A binder for the ferritin-like domain-containing protein of Mycobacterium florentinum faces a mixed chemical problem. The site is largely helical, with aromatic and aliphatic side chains lying beside charged and polar ones. Covering nonpolar surface releases water favorably, but burying a polar group is costly unless it finds a new partner.

Target sequence: MHVLDRYRSIEGWNAEYLARWIDVTSDPGLRGGLRTILRREQAHAAELESRLSELGGAQDAKISDGQREQSFEFYGSPDVRDLDKLASLVNIFREPEKLLGFVHGAVAGDHDDEQTRELLRTIIDDEMATIKWVRTAYEQRADGQANDG

Starting minibinder, 92 residues: SRPISPMMVMILHLFDGLTADDVTKGFVSSLKQNHGKDVSEKDLKKIFSLASDVMDALDDFRADLDDIKKEQKVLDAMYDFIDFLEKIANSN

In silico complex, binder last:
């Protein structure tokens, strides 16, 4: 129950900083991909809200104001390169897909409710697709960065 | 100060309020259901120890979010745990 509420708050927050990034990026290919990811994050938040309502669960979890503010300042800044924003999502973790799978296993595997298990499985599959897309977007732009002296 | 990556924020947030026992029970059940592995008493103690290390590292990092070394200790503890789980899941 509390795990669903925490997931709900994370998906909502993801949509918030992504919206700010979309507003400042000048890269149309990146903007298009970020819009697709944003819509999925919003859909996941709505699905989690609906499931919490069905289960009678509270919707009280929030990402801290400090963490939200830091993300908005970084991803919403026109002075931070898209490459640096992409790197912060994937490049500081050696194997981010394994970490995401581990996090899901630690929090989702203890639910007895099959409907909730299936919802979380769908969200994780989408998050894996998001990580793969972001890694590809990073690699494509890192390869295209040339600093010839 | 640098922003904490969204994946690390997610980890801090989702694990808040979990116990090492909660994490242990989840993975023992997953190993049985998804990999057909019954966990020995020795492996159970190791899983609980690894889960405890992750939770302790998270508590330390949560108290000092600017400390890159504490962030790395969280990642190291999680990868140690992942490595052990994969070893069990892939054993014959």
């Amino acid at each position: 129950m509390h795990v669903l509420d925490r997931y709900r708050s994370i998906e909502g927050w993801n949509a918030e900083y992504l919206a700010r990034w979309i507003d400042v990026t000048s890269d149309p290919g990146l903007r298009g991909g970020l819009r697709t990811i944003l819509r999925r994050e919003q859909a996941h938040a709505a699905e989690l809200e609906s499931r919490l309502s069905e289960l009678g669960g509270a919707q009280d979890a929030k990402i801290s104001d400090g963490q939200r503010e830091q993300s908005f300042e970084f991803y919403g800044s026109p002075d931070v390169r898209d490459l640096d924003k992409l790197a912060s999502l994937v490049n500081i973790f050696r194997e981010p897909e394994k970490l995401l799978g581990f996090v899901h296993g630690a929090v989702a595997g203890d639910h007895d409710d099959e409907q909730t298990r299936e919802l979380l499985r769908t969200i994780i599959d989408d998050e894996m697709a998001t990580i793969k897309w972001v890694r590809t977007a990073y690699e494509q732009r890192a390869d295209g960065q040339a600093n010839d002296g | 100060s640098r922003p904490i990556s969204p994946m690390m924020v997610m980890i801090l947030h989702l694990f808040d309020g979990l116990t090492a026992d909660d994490v242990t029970k989840g993975f023992v059940s997953s190993l049985k259901q998804n990999h057909g592995k019954d966990v020995s008493e020795k492996d159970l103690k190791k899983i609980f120890s690894l889960a405890s290390d992750v939770m302790d590292a998270l508590d330390d990092f949560r108290a000092d979010l600017d400390d890159i070394k504490k962030e790395q200790k969280v990642l190291d503890a999680m990868y140690d745990f992942i490595d052990f789980l994969e070893k069990i899941a892939n054993s014959n």

The binder meets the target mainly through helices 1 and 4, with help from helix 2. Each variant mutates the running best, initially the starting design, and replaces it only if it does better. All structures and outcomes here come from computation, not from an assay.

## Variant 1: L12D and E86Q

With L12D and E86Q, the predicted interaction with the target suffers. In helix 4, E86 forms a salt bridge with target K98, whereas neutral glutamine only rests against it. In helix 1, L12 grazes target Q67, and aspartate finds no steady partner. The lost charge pair is a plausible cause, though the two mutations cannot be separated.

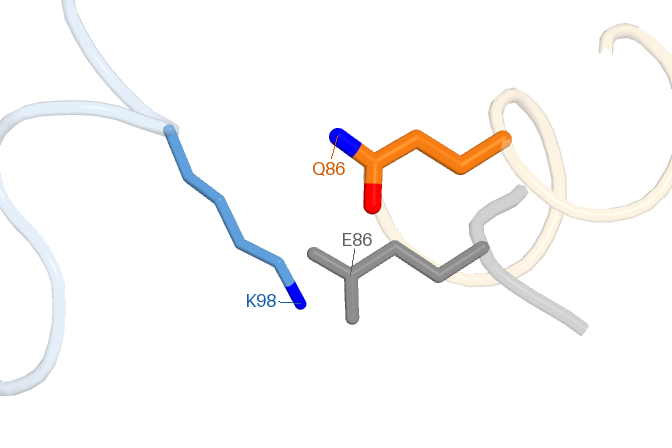
E86Q beside target K98, with the old side chain gray, the new one orange and the target blue. Dashes in these pictures mark polar contacts in a single prediction; the description keeps to bonds found in a majority of the models.

## Variant 2: M8V and L14A

Modelled binding under M8V and L14A is severely impaired. Both lie in helix 1. L14 nestles among target R6, Y7, I10 and V107, while alanine hardly reaches I10. Position 8 trades a faint touch on target F93 for packing against I92. Emptying the space that leucine fills probably outweighs that gain.

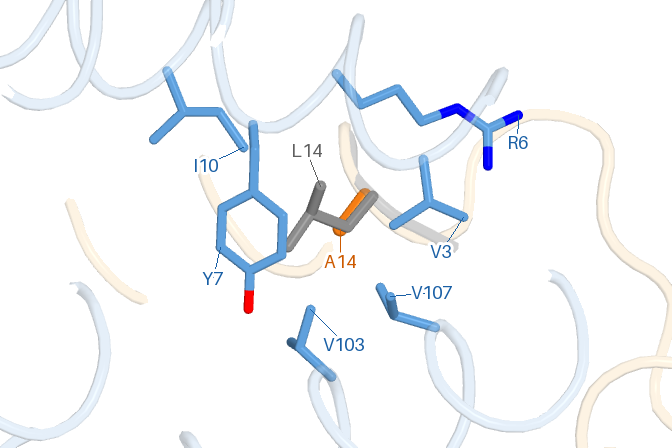
L14A among target R6, Y7, I10 and V107.

## Variant 3: L85R

L85R does essentially nothing to predicted binding, and it is not kept. L85 in helix 4 leans on target F102, while arginine makes no lasting contact. This leucine appears dispensable, perhaps because binder F27, M78, F81 and I82 also cover that ring.

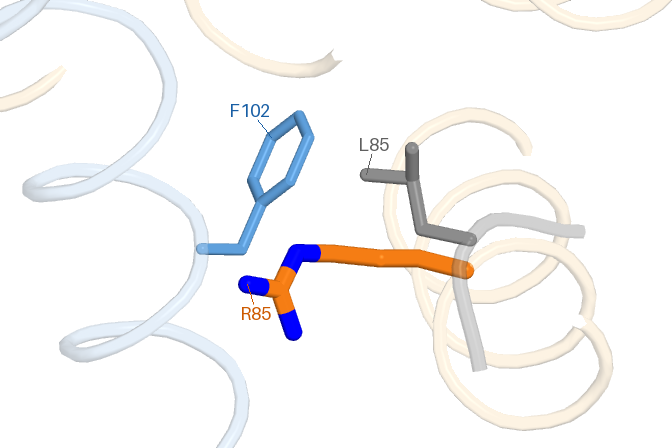
L85R beside target F102.

## Variant 4: V9L and H13D

After V9L and H13D, computed binding is far worse than that of the running best. In helix 1, H13 lies against target R6, I10 and I63 and hydrogen-bonds to S9. Aspartate exchanges all of this for a backbone hydrogen bond to target R6. The larger L9 still meets target W13 and Q67 but loses I63. Poorer coverage of this patch, from either mutation, may explain the drop.

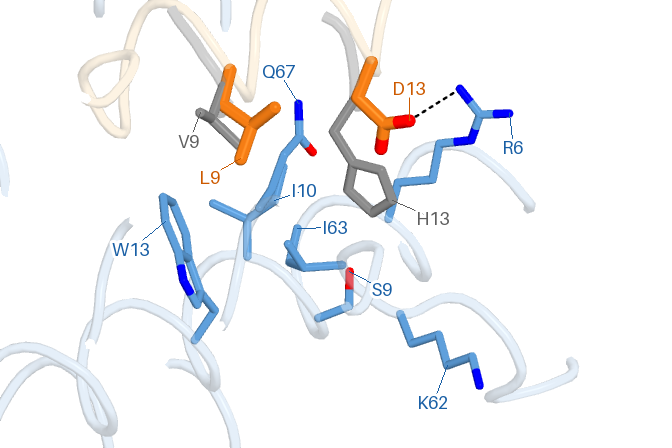
H13D and V9L with target R6, S9, I10, W13, I63 and Q67.

## Variant 5: I11T and L75G

Put simply, I11T and L75G are predicted to make the binder stick less tightly. Polar threonine gives up the contact of I11, in helix 1, with target V103. Glycine in helix 4 scarcely touches target F93, where L75 packs, and binder M78 and F81 lose target F102. Both mutations remove nonpolar surface, and glycine may also loosen its helix.

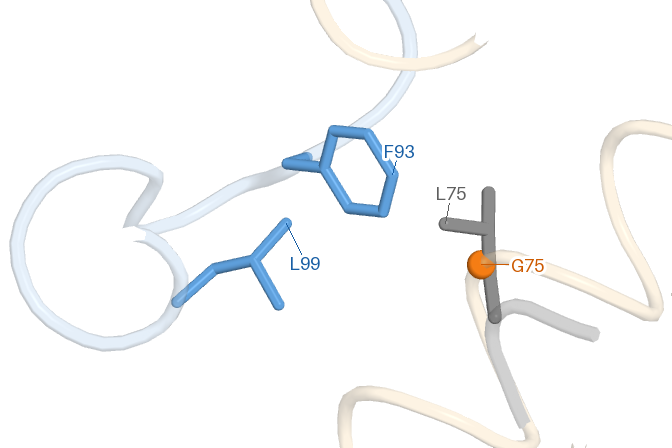
L75G near target F93 and L99.

## Variant 6: I4A and Y79K

The modelled interaction between the target and the I4A, Y79K variant weakens. Y79 in helix 4 rests on target E95 and hydrogen-bonds to its backbone. Lysine holds no steady contact, so an opposite charge nearby does not guarantee a salt bridge. Binder loop position 4 only brushes the target before and after, making the lost tyrosine the likelier cause.

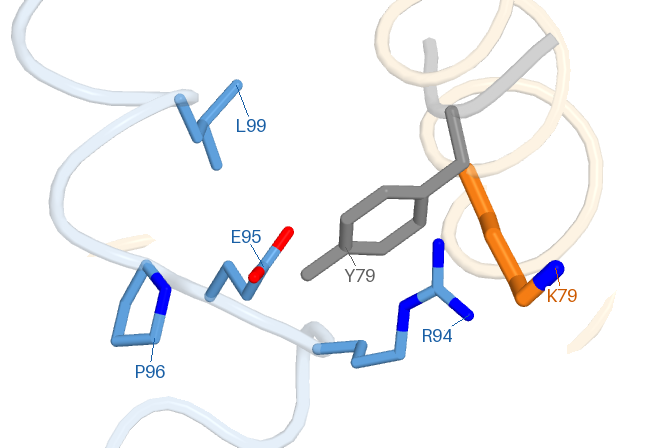
Y79K near target R94, E95 and P96.

## Variant 7: P6F and L85V

Predicted binding under P6F and L85V is impaired. P6, early in helix 1, fits among target W13, Y17, Y75 and L89. Phenylalanine reaches target I131 but loses both tyrosines. V85 lets go of target F102, a loss tolerated with L85R, so suspicion falls on the bulky ring at position 6.

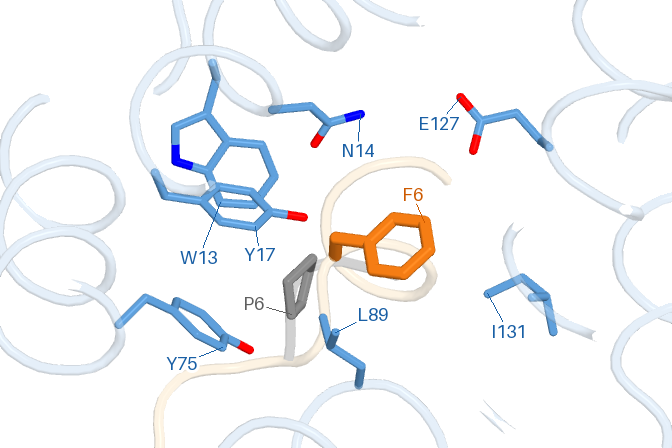
P6F among target W13, Y17, Y75, L89 and I131.

## Variant 8: L14F

Relative to the running best, L14F reduces computed binding. The ring keeps leucine's partners and adds target V103 and a backbone hydrogen bond to R6, while binder I11 loses its own contact with V103. The contacts alone do not explain the decline. Together with L14A, it suggests a pocket best suited to leucine's size and shape.

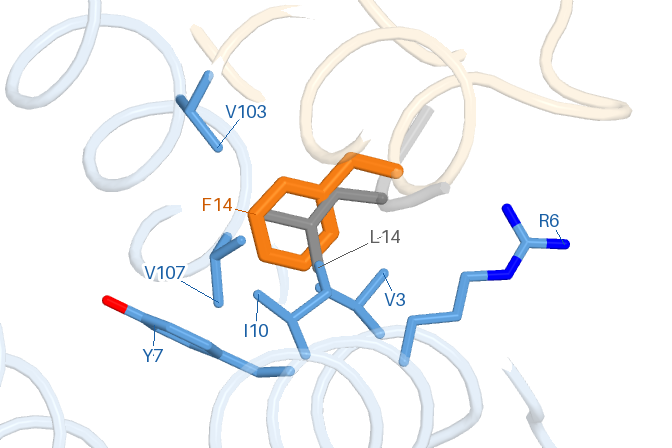
L14F among target R6, Y7, I10, V103 and V107.

## Variant 9: S5P and F81P

After S5P and F81P, predicted binding is better than that of the running best, and both are carried forward. In the loop before helix 1, P5 keeps serine's contact with target F93 and adds I92. In helix 4, P81 meets target F102 as phenylalanine does. Elsewhere, binder I4 gains a backbone hydrogen bond to target Q70, and binder S29 reaches target D110. Proline may stiffen the loop while adding nonpolar surface, but neither mutation can claim the gain alone.

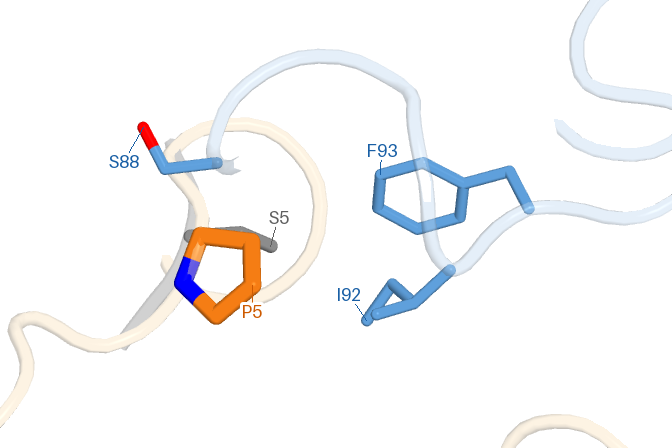
S5P beside target S88, I92 and F93.

## Variant 10: H13Y and P81I

H13Y and P81I are expected to loosen the binder's grip. Tyrosine retains target I10 and I63 but loses histidine's packing against R6 and hydrogen bond to S9. Position 81 touches target F102 either way. As with H13D, the result hints that this spot prefers a compact ring able to pack and hydrogen-bond at once, although removing P81 may also matter.

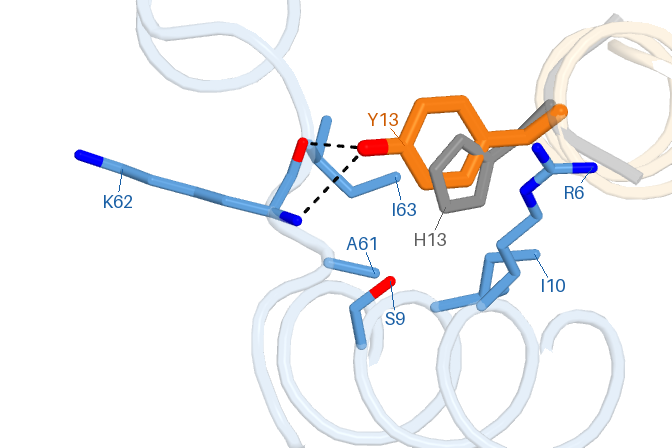
H13Y with target R6, S9, I10 and I63.

## Variant 11: D22F and F27Y

With D22F and F27Y, the computed interaction suffers greatly. Both lie in helix 2. F27 covers target F102, G105 and A106, while tyrosine keeps only F102. Position 22 goes from skimming target A106 to packing against V3 and D110, and binder P5 loses target F93. The added hydroxyl may fit poorly against the target helix, or the new ring at 22 may shift the binder.

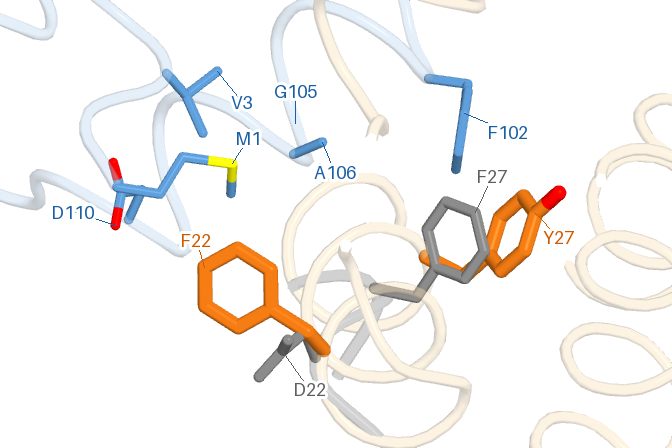
F27Y and D22F with target V3, F102, G105, A106 and D110.

## Variant 12: M8I and Q33L

Modelled binding under M8I and Q33L is improved, and both join the running best. I8 settles against target F93, which methionine only grazes. In helix 2, Q33 lightly touches target G109, H111 and R117, and leucine brushes just G109. Firmer nonpolar packing at position 8 is a reasonable explanation, though L33 could help by favoring a helix.

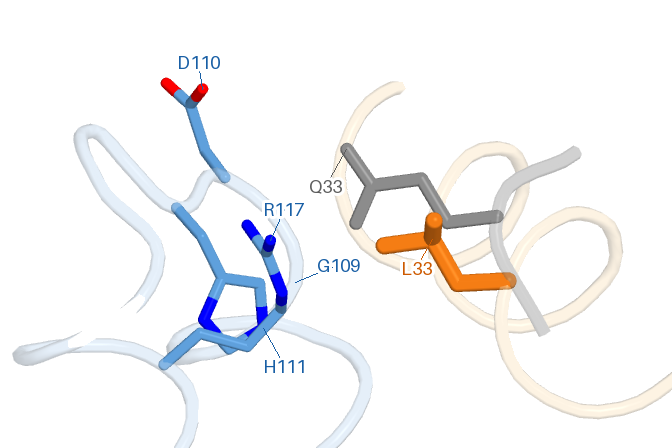
Q33L near target G109, H111 and R117.

## Variant 13: L75E

What L75E does to predicted binding is reduce it. Glutamate keeps only a trace of leucine's contact with target F93, and binder P5 loses target I92. A carboxylate is costly to strip of water beside nonpolar residues. This single mutation agrees with the L75G variant in suggesting that the position needs hydrophobic bulk.

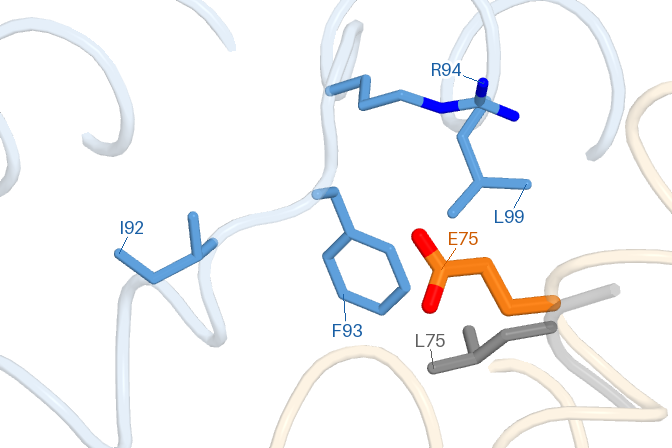
L75E near target I92, F93 and L99.

## Variant 14: R2E and E86P

Computed binding after R2E and E86P is worse than that of the running best. Binder loop position 2 skims target F74 with either charge. Proline at 86 forfeits both the packing and the salt bridge with target K98, and may disturb helix 4, so it is the stronger suspect.

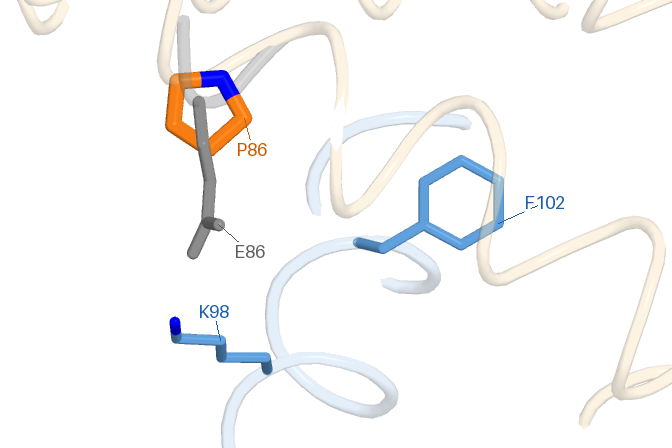
E86P near target K98 and F102.

## Variant 15: I8V and E86I

In short, I8V and E86I are predicted to make the binder hold less tightly. V8 still rests on target F93, but I86 has no stable contact with target K98. Every replacement of E86 loses the salt bridge and accompanies a decline. The pattern is suggestive, though each comes with a second mutation.

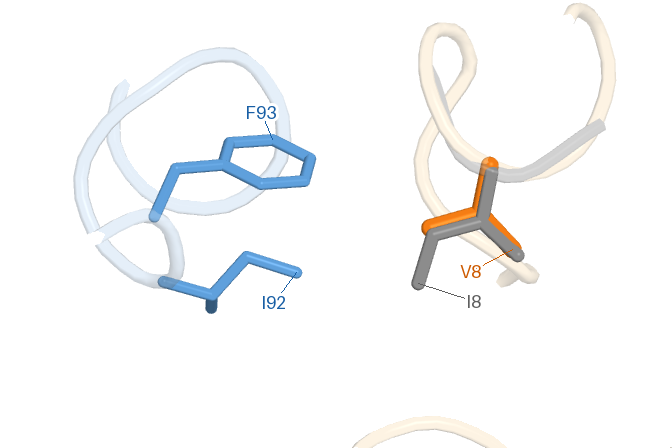
I8V beside target I92 and F93.

## Variant 16: F27L

The predicted interaction between the target and the F27L variant benefits, and the mutation is kept. Leucine contacts target F102 and A106, just as phenylalanine does in the running best. Binder L18 now reaches target V107, while binder Y79 loses a hydrogen bond to the backbone of target R94. A smaller nonpolar side chain may let this region seat better, which would also fit the poor showing of the variant containing F27Y.

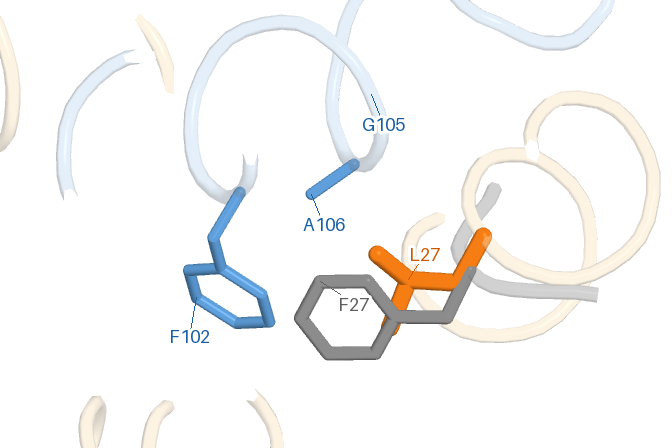
F27L with target F102, G105 and A106.

## What this target asks of a binder

The overall best design carries S5P, M8I, F27L, Q33L and F81P. Its predicted binding is far better than that of the starting design, and its interface is modelled with confidence.

Final sequence: SRPIPPMIVMILHLFDGLTADDVTKGLVSSLKLNHGKDVSEKDLKKIFSLASDVMDALDDFRADLDDIKKEQKVLDAMYDPIDFLEKIANSN

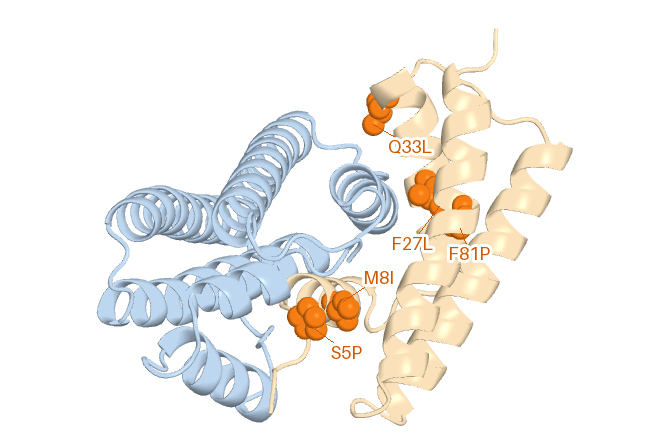
The final complex, with the target pale blue, the binder pale orange and side chains that differ from the start as orange spheres.

The predictions favor closely fitted side chains along binder helix 1: compact P6 in the target's aromatic cluster, nonpolar V9, M10 and I11, and leucine at 14 between target I10 and V107. Binder H13 combines packing with a hydrogen bond to target S9. Near target F93, they favor hydrophobic L75 and possibly P5 and I8, although those two arrive with other mutations and are not steady contacts in the final model.

Around target F102, the favored design places nonpolar L27, M78, P81 and I82, while binder position 85 tolerates arginine. At the polar edge, it keeps Y79 for the backbone of target E95 and acidic E86 for target K98.

The predictions argue against shrinking or enlarging L14 and against charge or glycine at 75. Less certainly, they discourage a large ring at 6, tyrosine at 27, and replacing H13, Y79 or E86. Overall, they favor matching size and polarity over simply adding contacts.